Researcher: The target is a bacterial VWFA domain-containing protein (the sequence may be one domain of it), and the binder is a nanobody. Residues are numbered sequentially along each chain.
Target sequence: MSFLNLALTKDFIFVLSDGQITENEQAIRTHFKKFYVSPNGFLVGITGFHKISEEILVQLHYQPQLMPLEAQEFLLSALLRYKDKRYGLTKKVAYNAVIAFFNNGQPQARTYHMEEGKLSTMDYLGSSLISFPPDDIDFDPNKLISTYLKDGQSLLPKIQLLQRNALYRIAESSKTVNKTVFQEVIKKETQP
Starting nanobody, the first reference: EVQLQASGGGFVQPGGSLRLSCAASGYILSSNVMGWFRQAPGKEREFVSAIRWQYGLKTYYADSVKGRFTISRDNSKNTVYLQMNSLRAEDTATYYCAPASTYRLTSKIEKYDYWGQGTQVTVSS

Backbone model:
Amino acid sequence: MSFLNLALTKDFIFVLSDGQITENEQAIRTHFKKFYVSPNGFLVGITGFHKISEEILVQLHYQPQLMPLEAQEFLLSALLRYKDKRYGLTKKVAYNAVIAFFNNGQPQARTYHMEEGKLSTMDYLGSSLISFPPDDIDFDPNKLISTYLKDGQSLLPKIQLLQRNALYRIAESSKTVNKTVFQEVIKKETQP
Amino acid sequence: EVQLQASGGGFVQPGGSLRLSCAASGYILSSNVMGWFRQAPGKEREFVSAIRWQYGLKTYYADSVKGRFTISRDNSKNTVYLQMNSLRAEDTATYYCAPASTYRLTSKIEKYDYWGQGTQVTVSS
Repeated sequence: MSFLNLALTKDFIFVLSDGQITENEQAIRTHFKKFYVSPNGFLVGITGFHKISEEILVQLHYQPQLMPLEAQEFLLSALLRYKDKRYGLTKKVAYNAVIAFFNNGQPQARTYHMEEGKLSTMDYLGSSLISFPPDDIDFDPNKLISTYLKDGQSLLPKIQLLQRNALYRIAESSKTVNKTVFQEVIKKETQP
Repeated sequence: EVQLQASGGGFVQPGGSLRLSCAASGYILSSNVMGWFRQAPGKEREFVSAIRWQYGLKTYYADSVKGRFTISRDNSKNTVYLQMNSLRAEDTATYYCAPASTYRLTSKIEKYDYWGQGTQVTVSS
């Protein structure tokens, strides 16, 4: 359980996560970054089960040459490898992932949800706001961020501030989200 | 400012079908949950169906419509649909869609906000 947020805008993709890993209602780590930003202009975020997140993000870190579509195929294959894993639990583990990048000047993302050994996906084309919240809050963090977004326009400092403020508000209510901030931005490439 | 537009209502005979649409205008439909409610004259607005999409697709239905209505989402159009089959006279109402203030599926009307214009569904012989 974690908080991850993406804001897809015309010129930037913003990503934020907290740092907490929780096991048996106890924080066991406080500085775990839940996403990887590639030098080739994509990000991958993974939440829901830390052993899976850690393994996949490390594998991506050691493959800096991957291009966005190759990373998307890698991610799908990697997520499916764990579909039947239980790690000592009575149910198969559940987890979420997202990949995001600019394609032909347009921001896009695909989310993945694994539950009960079944993988589902959702595609986002164009400006979008995506959250993976913890399951112990009742409000929607996207509403804290969206009241300031207008038609895909963004002011870089304001979006990052809204993401941090949403994280802080979640951390006050959640046992599985801390106030450690990991935050990065992917800028749309300028074509020569 | 989210602006929601429900459409697709009309007149239909019992046993017929309609598909309602709920589209957000502008960039900012950021909610994870969308709900359909309906209101017959002289009655309170009641829950029909809800969908959540960013955390695995999940759906929830009022007992009175379960098996007859199907809620779905076309993410490329940012539009939620309500497919209504086997319509009955009791389904006659104005149908409204609204985003939830929570990410959890809920039938509680107080968790929904930004009510737009409804669309009229009339089921009559």
All structures and binding outcomes discussed here are computed predictions, not measurements. Is it correct to say that the p.Gly26Tyr and p.Ser30Thr variant, both substitutions in CDR1, outperforms the reference in predicted binding?

Modeller: Incorrect; predicted performance is on par, so the reference stays. Position 26 has no steady target contact as Gly or as Tyr. Ser30 packs against the target's Leu129, and its backbone hydrogen-bonds to Asn142. Thr30 only sits loosely near Asp140, Asn142 and Ser146. The contacts lost at position 30 don't show up as a predicted cost, and the model doesn't say why.

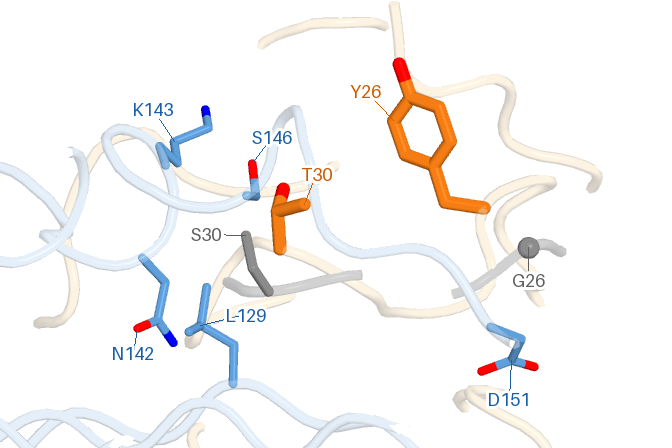
Close-up of p.Gly26Tyr and p.Ser30Thr, with the old side chains gray, the new ones orange and the target's residues, including Leu129, Asn142 and Ser146, blue. In every panel, a dashed line is a polar contact in that particular model; the text follows the consensus of the predictions, so the two can differ.

Researcher: Next, p.Gly56Arg in CDR2 with p.Tyr103Glu in CDR3. Does the pair improve, impair or maintain binding?

Modeller: It likely impairs binding, and by a large margin; the reference stays. Tyr103 packs on the target's Pro133 and Ile137, and its side chain hydrogen-bonds to the backbone of Pro134. Gly56 lies loosely near His113 and Ser120. With both changed, the model finds no placement it trusts, so there are no new contacts to read. Glu103 probably suits this spot badly, since its negative charge would sit near the target's Asp135 and Asp138, but the pair can't be separated.

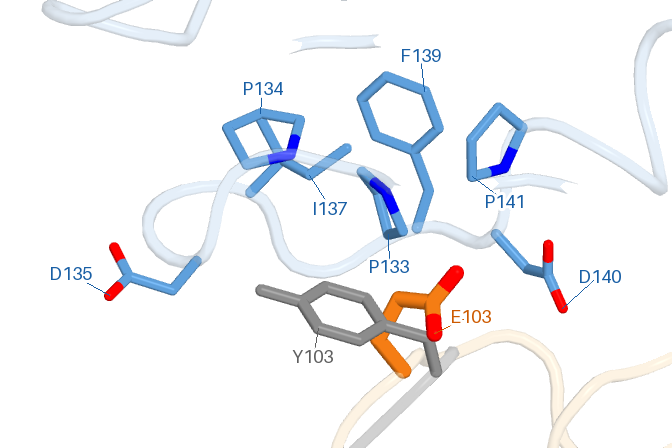
Close-up of p.Tyr103Glu laid onto the earlier design's pose, near the target's Pro133, Pro134, Asp135 and Ile137.

Researcher: Does p.Ser101Glu, in CDR3, improve binding to the target?

Modeller: No, it's predicted to be roughly neutral, and Ser101 remains in the reference. Both residues form the same backbone-to-backbone hydrogen bond with the target's Asp140. As the side chain isn't part of that bond, swapping it probably matters little. Elsewhere, the binder's Trp53 gains packing on Tyr124, while Tyr27 loses its packing on Ser127.

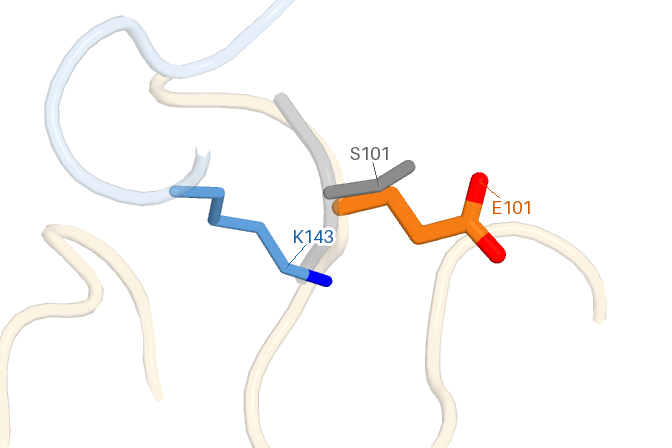
Close-up of p.Ser101Glu, with the target's Lys143.

Researcher: Take p.Asn32His in CDR1 and p.Arg104Lys in CDR3 together. Is it correct to say this variant outperforms the reference?

Modeller: Correct; it's predicted to outperform the reference, and both substitutions carry forward. Asn32 makes one side-chain hydrogen bond, to the target's Asp140. His32 keeps a bond there, adds one to the backbone of Ser131, and packs on Asp140 and Asn142. Arg104 gives up its hydrogen bonds to the backbone of Asp135 and Ile137, and Lys104 rests only loosely in that area. The gain may therefore come from the larger, aromatic His32, though the trial doesn't isolate it.

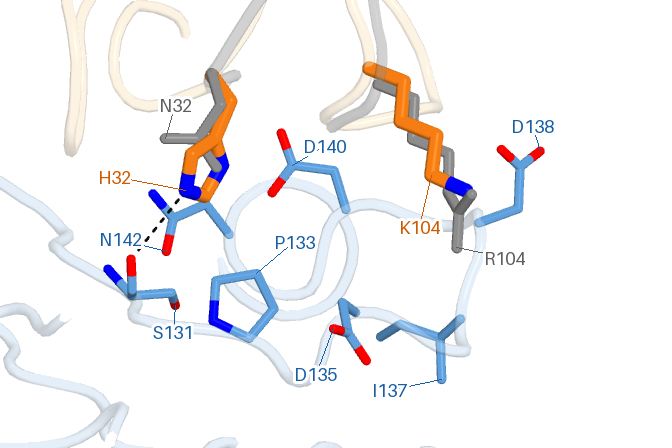
Close-up of p.Asn32His and p.Arg104Lys, with the target's Ser131, Asp135, Ile137, Asp138 and Asp140.

Researcher: Now p.His32Asn, which restores the original CDR1 residue, along with p.Tyr55Arg in CDR2. Does the pair improve, impair or maintain binding?

Modeller: It likely maintains binding, so His32 and Tyr55 stay. Asn32 keeps only a backbone hydrogen bond to the target's Asp140. Tyr55 packs on Asn96, Phe132 and Pro133; Arg55 still packs on Phe132, bonds to the backbone of Pro133 and forms a salt bridge with Asp135. That new charge pairing may offset what is lost at position 32, but only separate trials could show it.

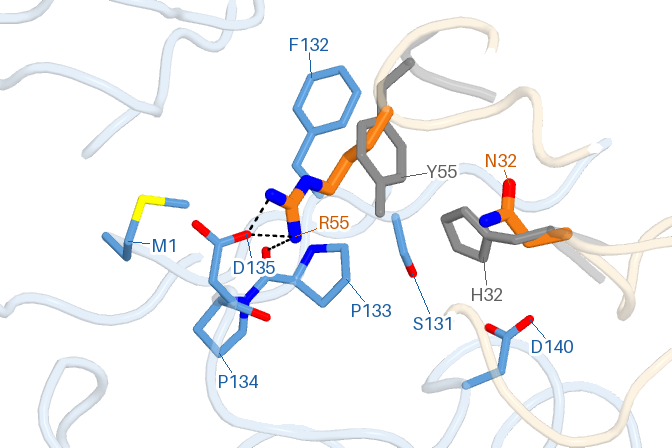
Close-up of p.His32Asn and p.Tyr55Arg, with the target's Ser131, Phe132, Pro133, Asp135 and Asp140.

Researcher: Does combining p.Pro99Ala and p.Lys104Asn, both in CDR3, improve binding?

Modeller: No, it makes predicted binding much worse, and the reference is unchanged. The variant gets no trustworthy placement. Beforehand, Pro99 only grazes the target's Lys143, and Lys104 lies loosely by Asp135, Ile137 and Asp138. Those contacts are too slight to explain so large a drop, and the trial can't say which substitution is responsible.

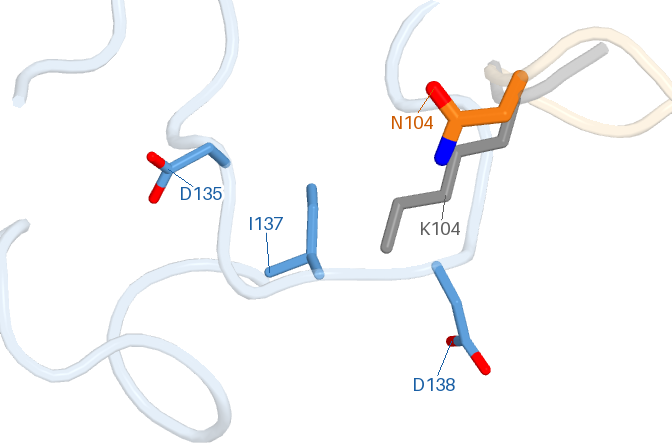
Close-up of p.Lys104Asn, with the target's Asp135, Ile137 and Asp138.

Researcher: Is it correct to say that p.Ser101Glu plus p.Tyr103Arg, again in CDR3, outperforms the reference?

Modeller: Correct; it's predicted to be better, and both substitutions join the reference. Glu101 keeps the backbone bond to the target's Asp140. Arg103 still packs on Pro133, Ile137 and Asp138, and now reaches Asp135 and Phe139 too. Its side chain bonds to the backbone of Pro134, Asp135 and Ile137. Nearby, Lys104 gains a salt bridge with Asp138. A positive side chain plausibly suits this acidic stretch. p.Ser101Glu alone was neutral in the starting design, which points towards Arg103 without proving it.

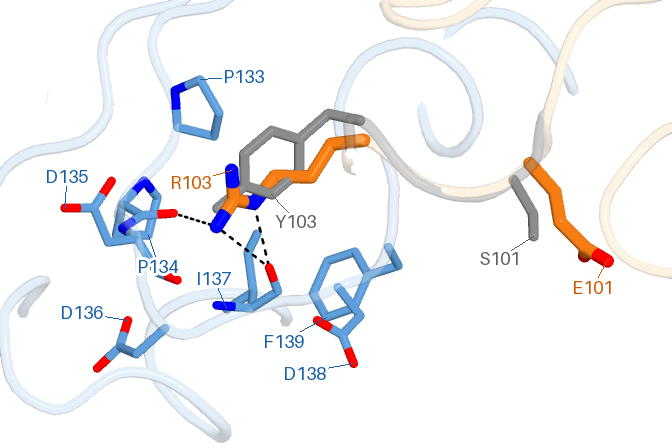
Close-up of p.Ser101Glu and p.Tyr103Arg, with the target's Pro133, Pro134, Asp135, Ile137, Asp138 and Phe139.

Researcher: Consider p.Gln54Met in CDR2 with p.Glu101Ser in CDR3. Does the pair improve, impair or maintain binding?

Modeller: It likely impairs binding, so Gln54 and Glu101 stay. Gln54 packs on the target's Tyr124 and Ile130, and its side chain hydrogen-bonds to Asn142 and to the backbone of Leu129 and Ser131. Met54 keeps only the packing on Tyr124. Ser101 retains the backbone bond to Asp140. The likelier cause is Met54, whose nonpolar side chain can't replace those hydrogen bonds, but the two weren't tested apart.

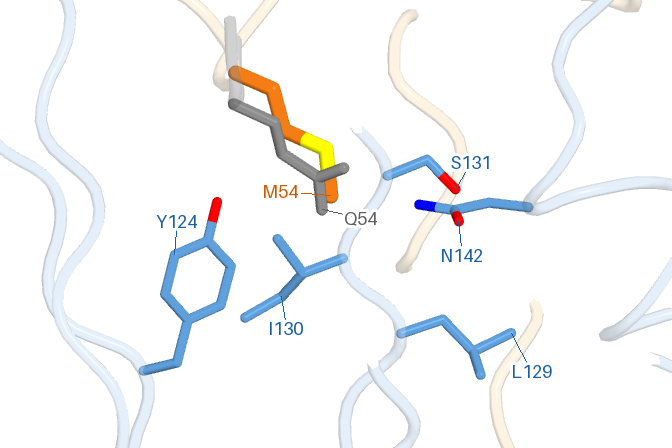
Close-up of p.Gln54Met, with the target's Tyr124, Leu129, Ile130, Ser131 and Asn142.

Researcher: Does p.Arg103Lys, in CDR3, improve binding?

Modeller: No, it's predicted to be roughly neutral, and Arg103 stays. Lys103 still packs on the target's Pro133 and Ile137, bonds to the backbone of Pro134 and Ile137, and keeps the backbone pairing with Asp138. It loses the contacts with Asp135 and Phe139. Both side chains are long and positively charged, which may be why the swap is tolerated.

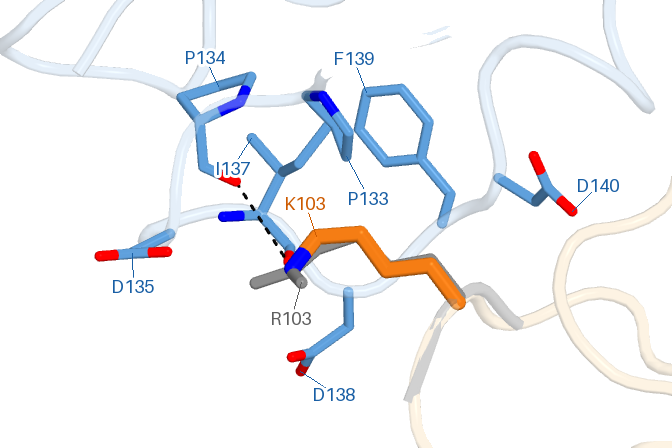
Close-up of p.Arg103Lys, with the target's Pro133, Pro134, Asp135, Ile137 and Asp138.

Researcher: With His32 left in place this time, is it correct to say that p.Tyr55Arg in CDR2 outperforms the reference?

Modeller: Incorrect; it's predicted to underperform, and Tyr55 stays. Tyr55 packs on the target's Pro133. Arg55 trades that for packing on His113 and a salt bridge with Asp135, while His32, Gln54 and Leu57 each lose some packing. The reference now has Arg103 at Asp135 already, so a second positive side chain there may add little.

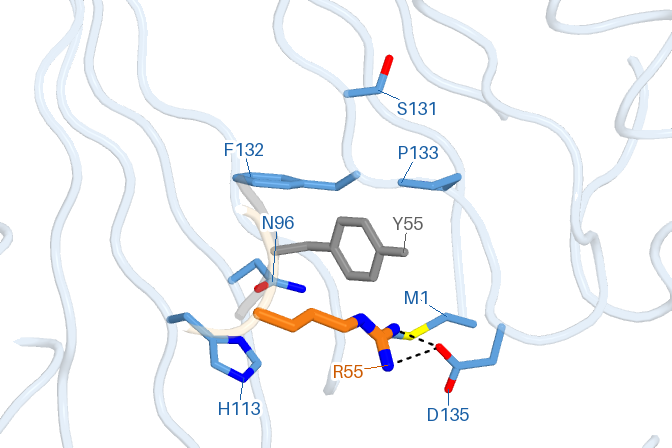
Close-up of p.Tyr55Arg, with the target's His113, Phe132, Pro133 and Asp135.

Researcher: And p.His32Asn by itself, in CDR1: does it improve, impair or maintain binding?

Modeller: It likely impairs binding, so His32 stays. His32 bonds through its side chain to the target's Asp140 and the backbone of Ser131, and packs on both residues. Asn32 keeps just the backbone bond to Asp140, and Tyr27 loses its packing on Ser127, Ser128 and Leu129. The smaller Asn, with no aromatic ring, probably fills this spot less well.

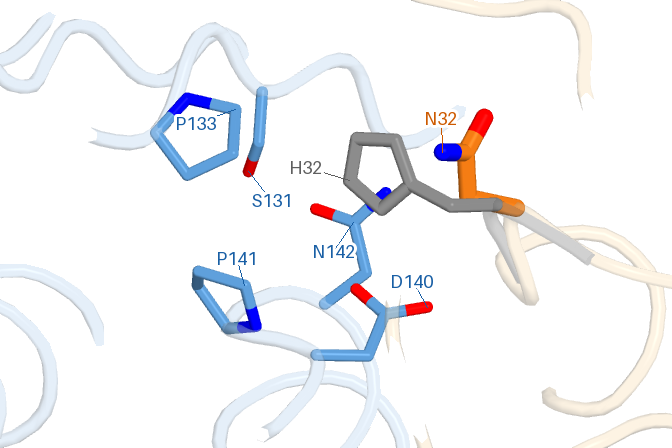
Close-up of p.His32Asn, with the target's Ser131, Asp140 and Asn142.

Researcher: Does p.Ser31Leu in CDR1, together with p.Gly56Lys in CDR2, improve binding?

Modeller: No, the prediction is roughly neutral, and neither is kept. Ser31 only touches the target's Asp140 and Lys143 in passing, whereas Leu31 packs on both and on Asn142. Lys56, like Gly56, makes only loose contacts, now near Glu115, Ser120 and Met122. Meanwhile His32 loses its bond to the backbone of Ser131. These gains and losses may cancel out.

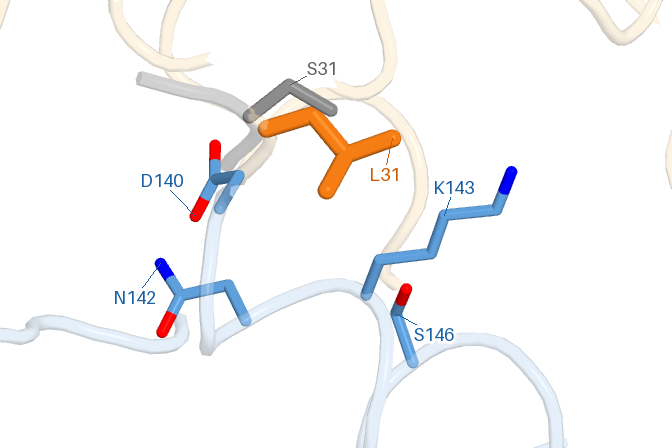
Close-up of p.Ser31Leu, with the target's Asp140, Asn142, Lys143 and Ser146.

Researcher: Is it correct to say that p.Tyr27Trp in CDR1 with p.Tyr55Arg in CDR2 outperforms the reference?

Modeller: Incorrect; it's predicted to underperform, and the reference stays. Trp27 keeps Tyr27's packing on the target's Ser127, Ser128, Leu129 and Leu149, and extends it to Thr9 and Ser146. Arg55 again swaps packing on Pro133 for a salt bridge with Asp135. As p.Tyr55Arg alone was also predicted to be worse, it may account for the drop; the effect of Trp27 remains open.

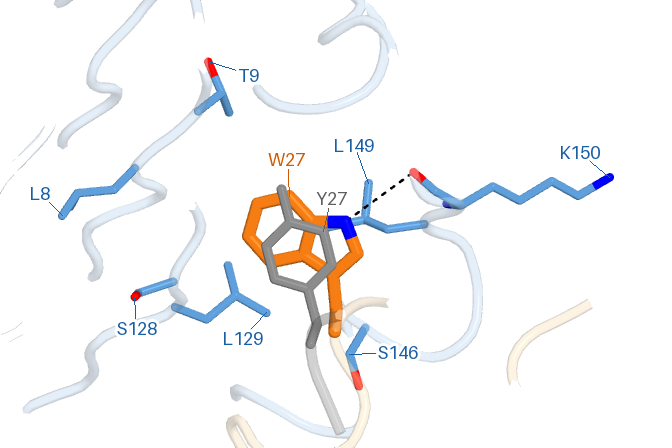
Close-up of p.Tyr27Trp, with the target's Thr9, Ser128, Leu129, Ser146 and Leu149.

Researcher: What about p.Tyr27Val and p.Ser31Asp, both in CDR1? Do they improve, impair or maintain binding?

Modeller: They likely impair binding severely, so Tyr27 and Ser31 stay. The model can't place this variant with any confidence. Val27 lacks the ring that Tyr27 packs on the target's Ser127, Ser128, Leu129 and Leu149, and Asp31 puts a negative charge near Asp140. Either could plausibly hurt, and the trial doesn't separate them.

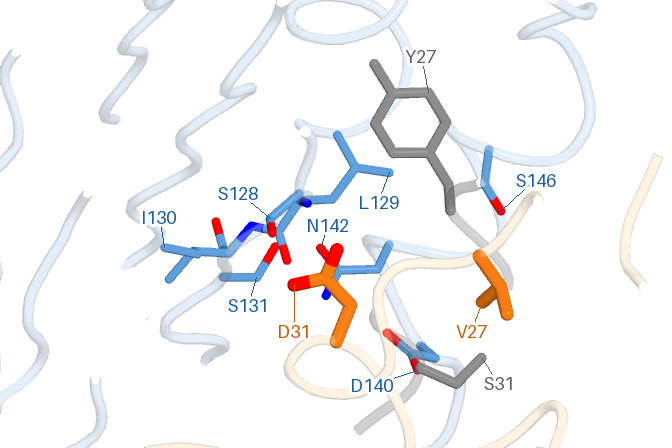
Close-up of p.Tyr27Val and p.Ser31Asp laid onto the earlier design's pose, near the target's Ser128, Leu129, Asp140 and Asn142.

Researcher: Does p.Glu101Asp, in CDR3, improve binding?

Modeller: No, it's predicted to be roughly neutral, and Glu101 stays. Asp101 keeps the backbone bond to the target's Asp140 and adds packing on Lys143. The negative charge is the same and the backbone contact is intact, which probably explains the small effect.

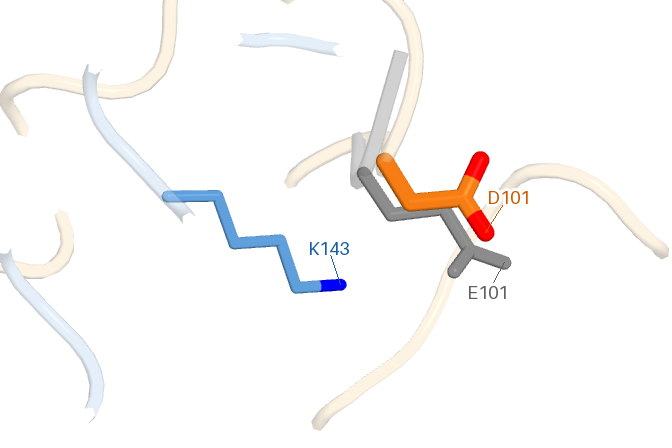
Close-up of p.Glu101Asp, with the target's Lys143.

Researcher: Is it correct to say that p.Tyr114Glu, near the end of CDR3, outperforms the reference?

Modeller: Correct; it's predicted to be better, and Glu114 is carried forward. Tyr114 only brushes the target's Lys143, while Glu114 hydrogen-bonds to Tyr148. The binder's Val2, Leu4 and Ala24 now pack on Tyr148 as well, though Tyr27 gives up Ser127, Ser128 and Leu129. The new polar contact, with the packing around it, probably outweighs that loss.

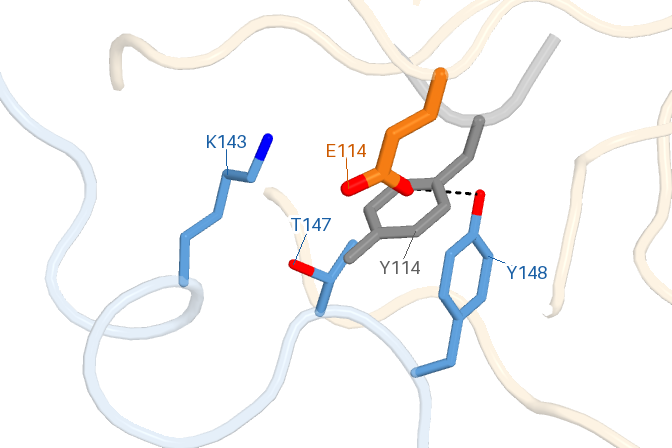
Close-up of p.Tyr114Glu, with the target's Lys143, Thr147 and Tyr148.

Researcher: Which design is best overall, and what does it carry?

Modeller: The last reference is, and it's predicted to bind far better than the starting design, with moderate confidence in its modelled interface. It carries p.Asn32His, p.Ser101Glu, p.Tyr103Arg, p.Arg104Lys and p.Tyr114Glu.
Final nanobody: EVQLQASGGGFVQPGGSLRLSCAASGYILSSHVMGWFRQAPGKEREFVSAIRWQYGLKTYYADSVKGRFTISRDNSKNTVYLQMNSLRAEDTATYYCAPAETRKLTSKIEKYDEWGQGTQVTVSS

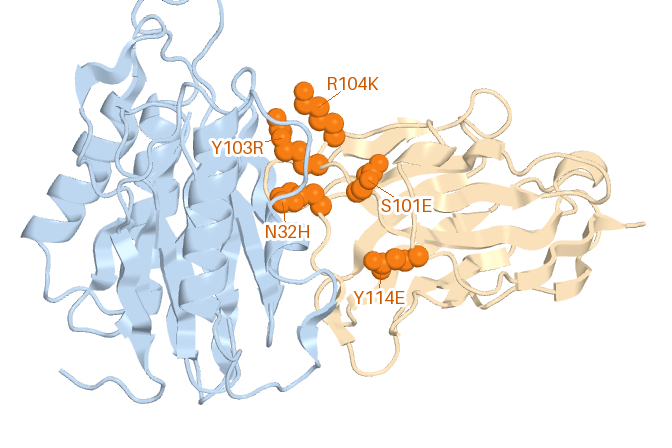
The whole final complex, with the target pale blue, the binder pale orange and the side chains that differ from the start shown as orange spheres.

Researcher: So what does this target want from a binder?

Modeller: The predictions favor a long, positively charged side chain at position 103, facing the target's acidic, proline-containing loop from Pro133 to Phe139. Arg and Lys score alike there, and Glu appeared only in a pair that failed badly. Lys104 pairs with Asp138 in the final model, and replacing it with Asn, alongside p.Pro99Ala, came out far worse.

In CDR1, they favor His32, which reaches Ser131 and Asp140, and an aromatic residue at 27. The evidence on 27 is weaker, because both substitutions there came with others.

In CDR2, they favor polar Gln54 for its hydrogen bonds, though Met54 was tested only in a pair, and aromatic Tyr55 beside Phe132 and Pro133. Arg55 lost ground once Arg103 was present. Lys58 was never varied, but it holds a salt bridge with Glu115 throughout the modelled start and finish.

At position 114, Glu is favored for its bond to Tyr148. Position 101 is forgiving, since its backbone makes the steady contact. The main things to avoid are negative charge facing the acidic loop and the loss of aromatic or hydrogen-bonding side chains where the target already uses them.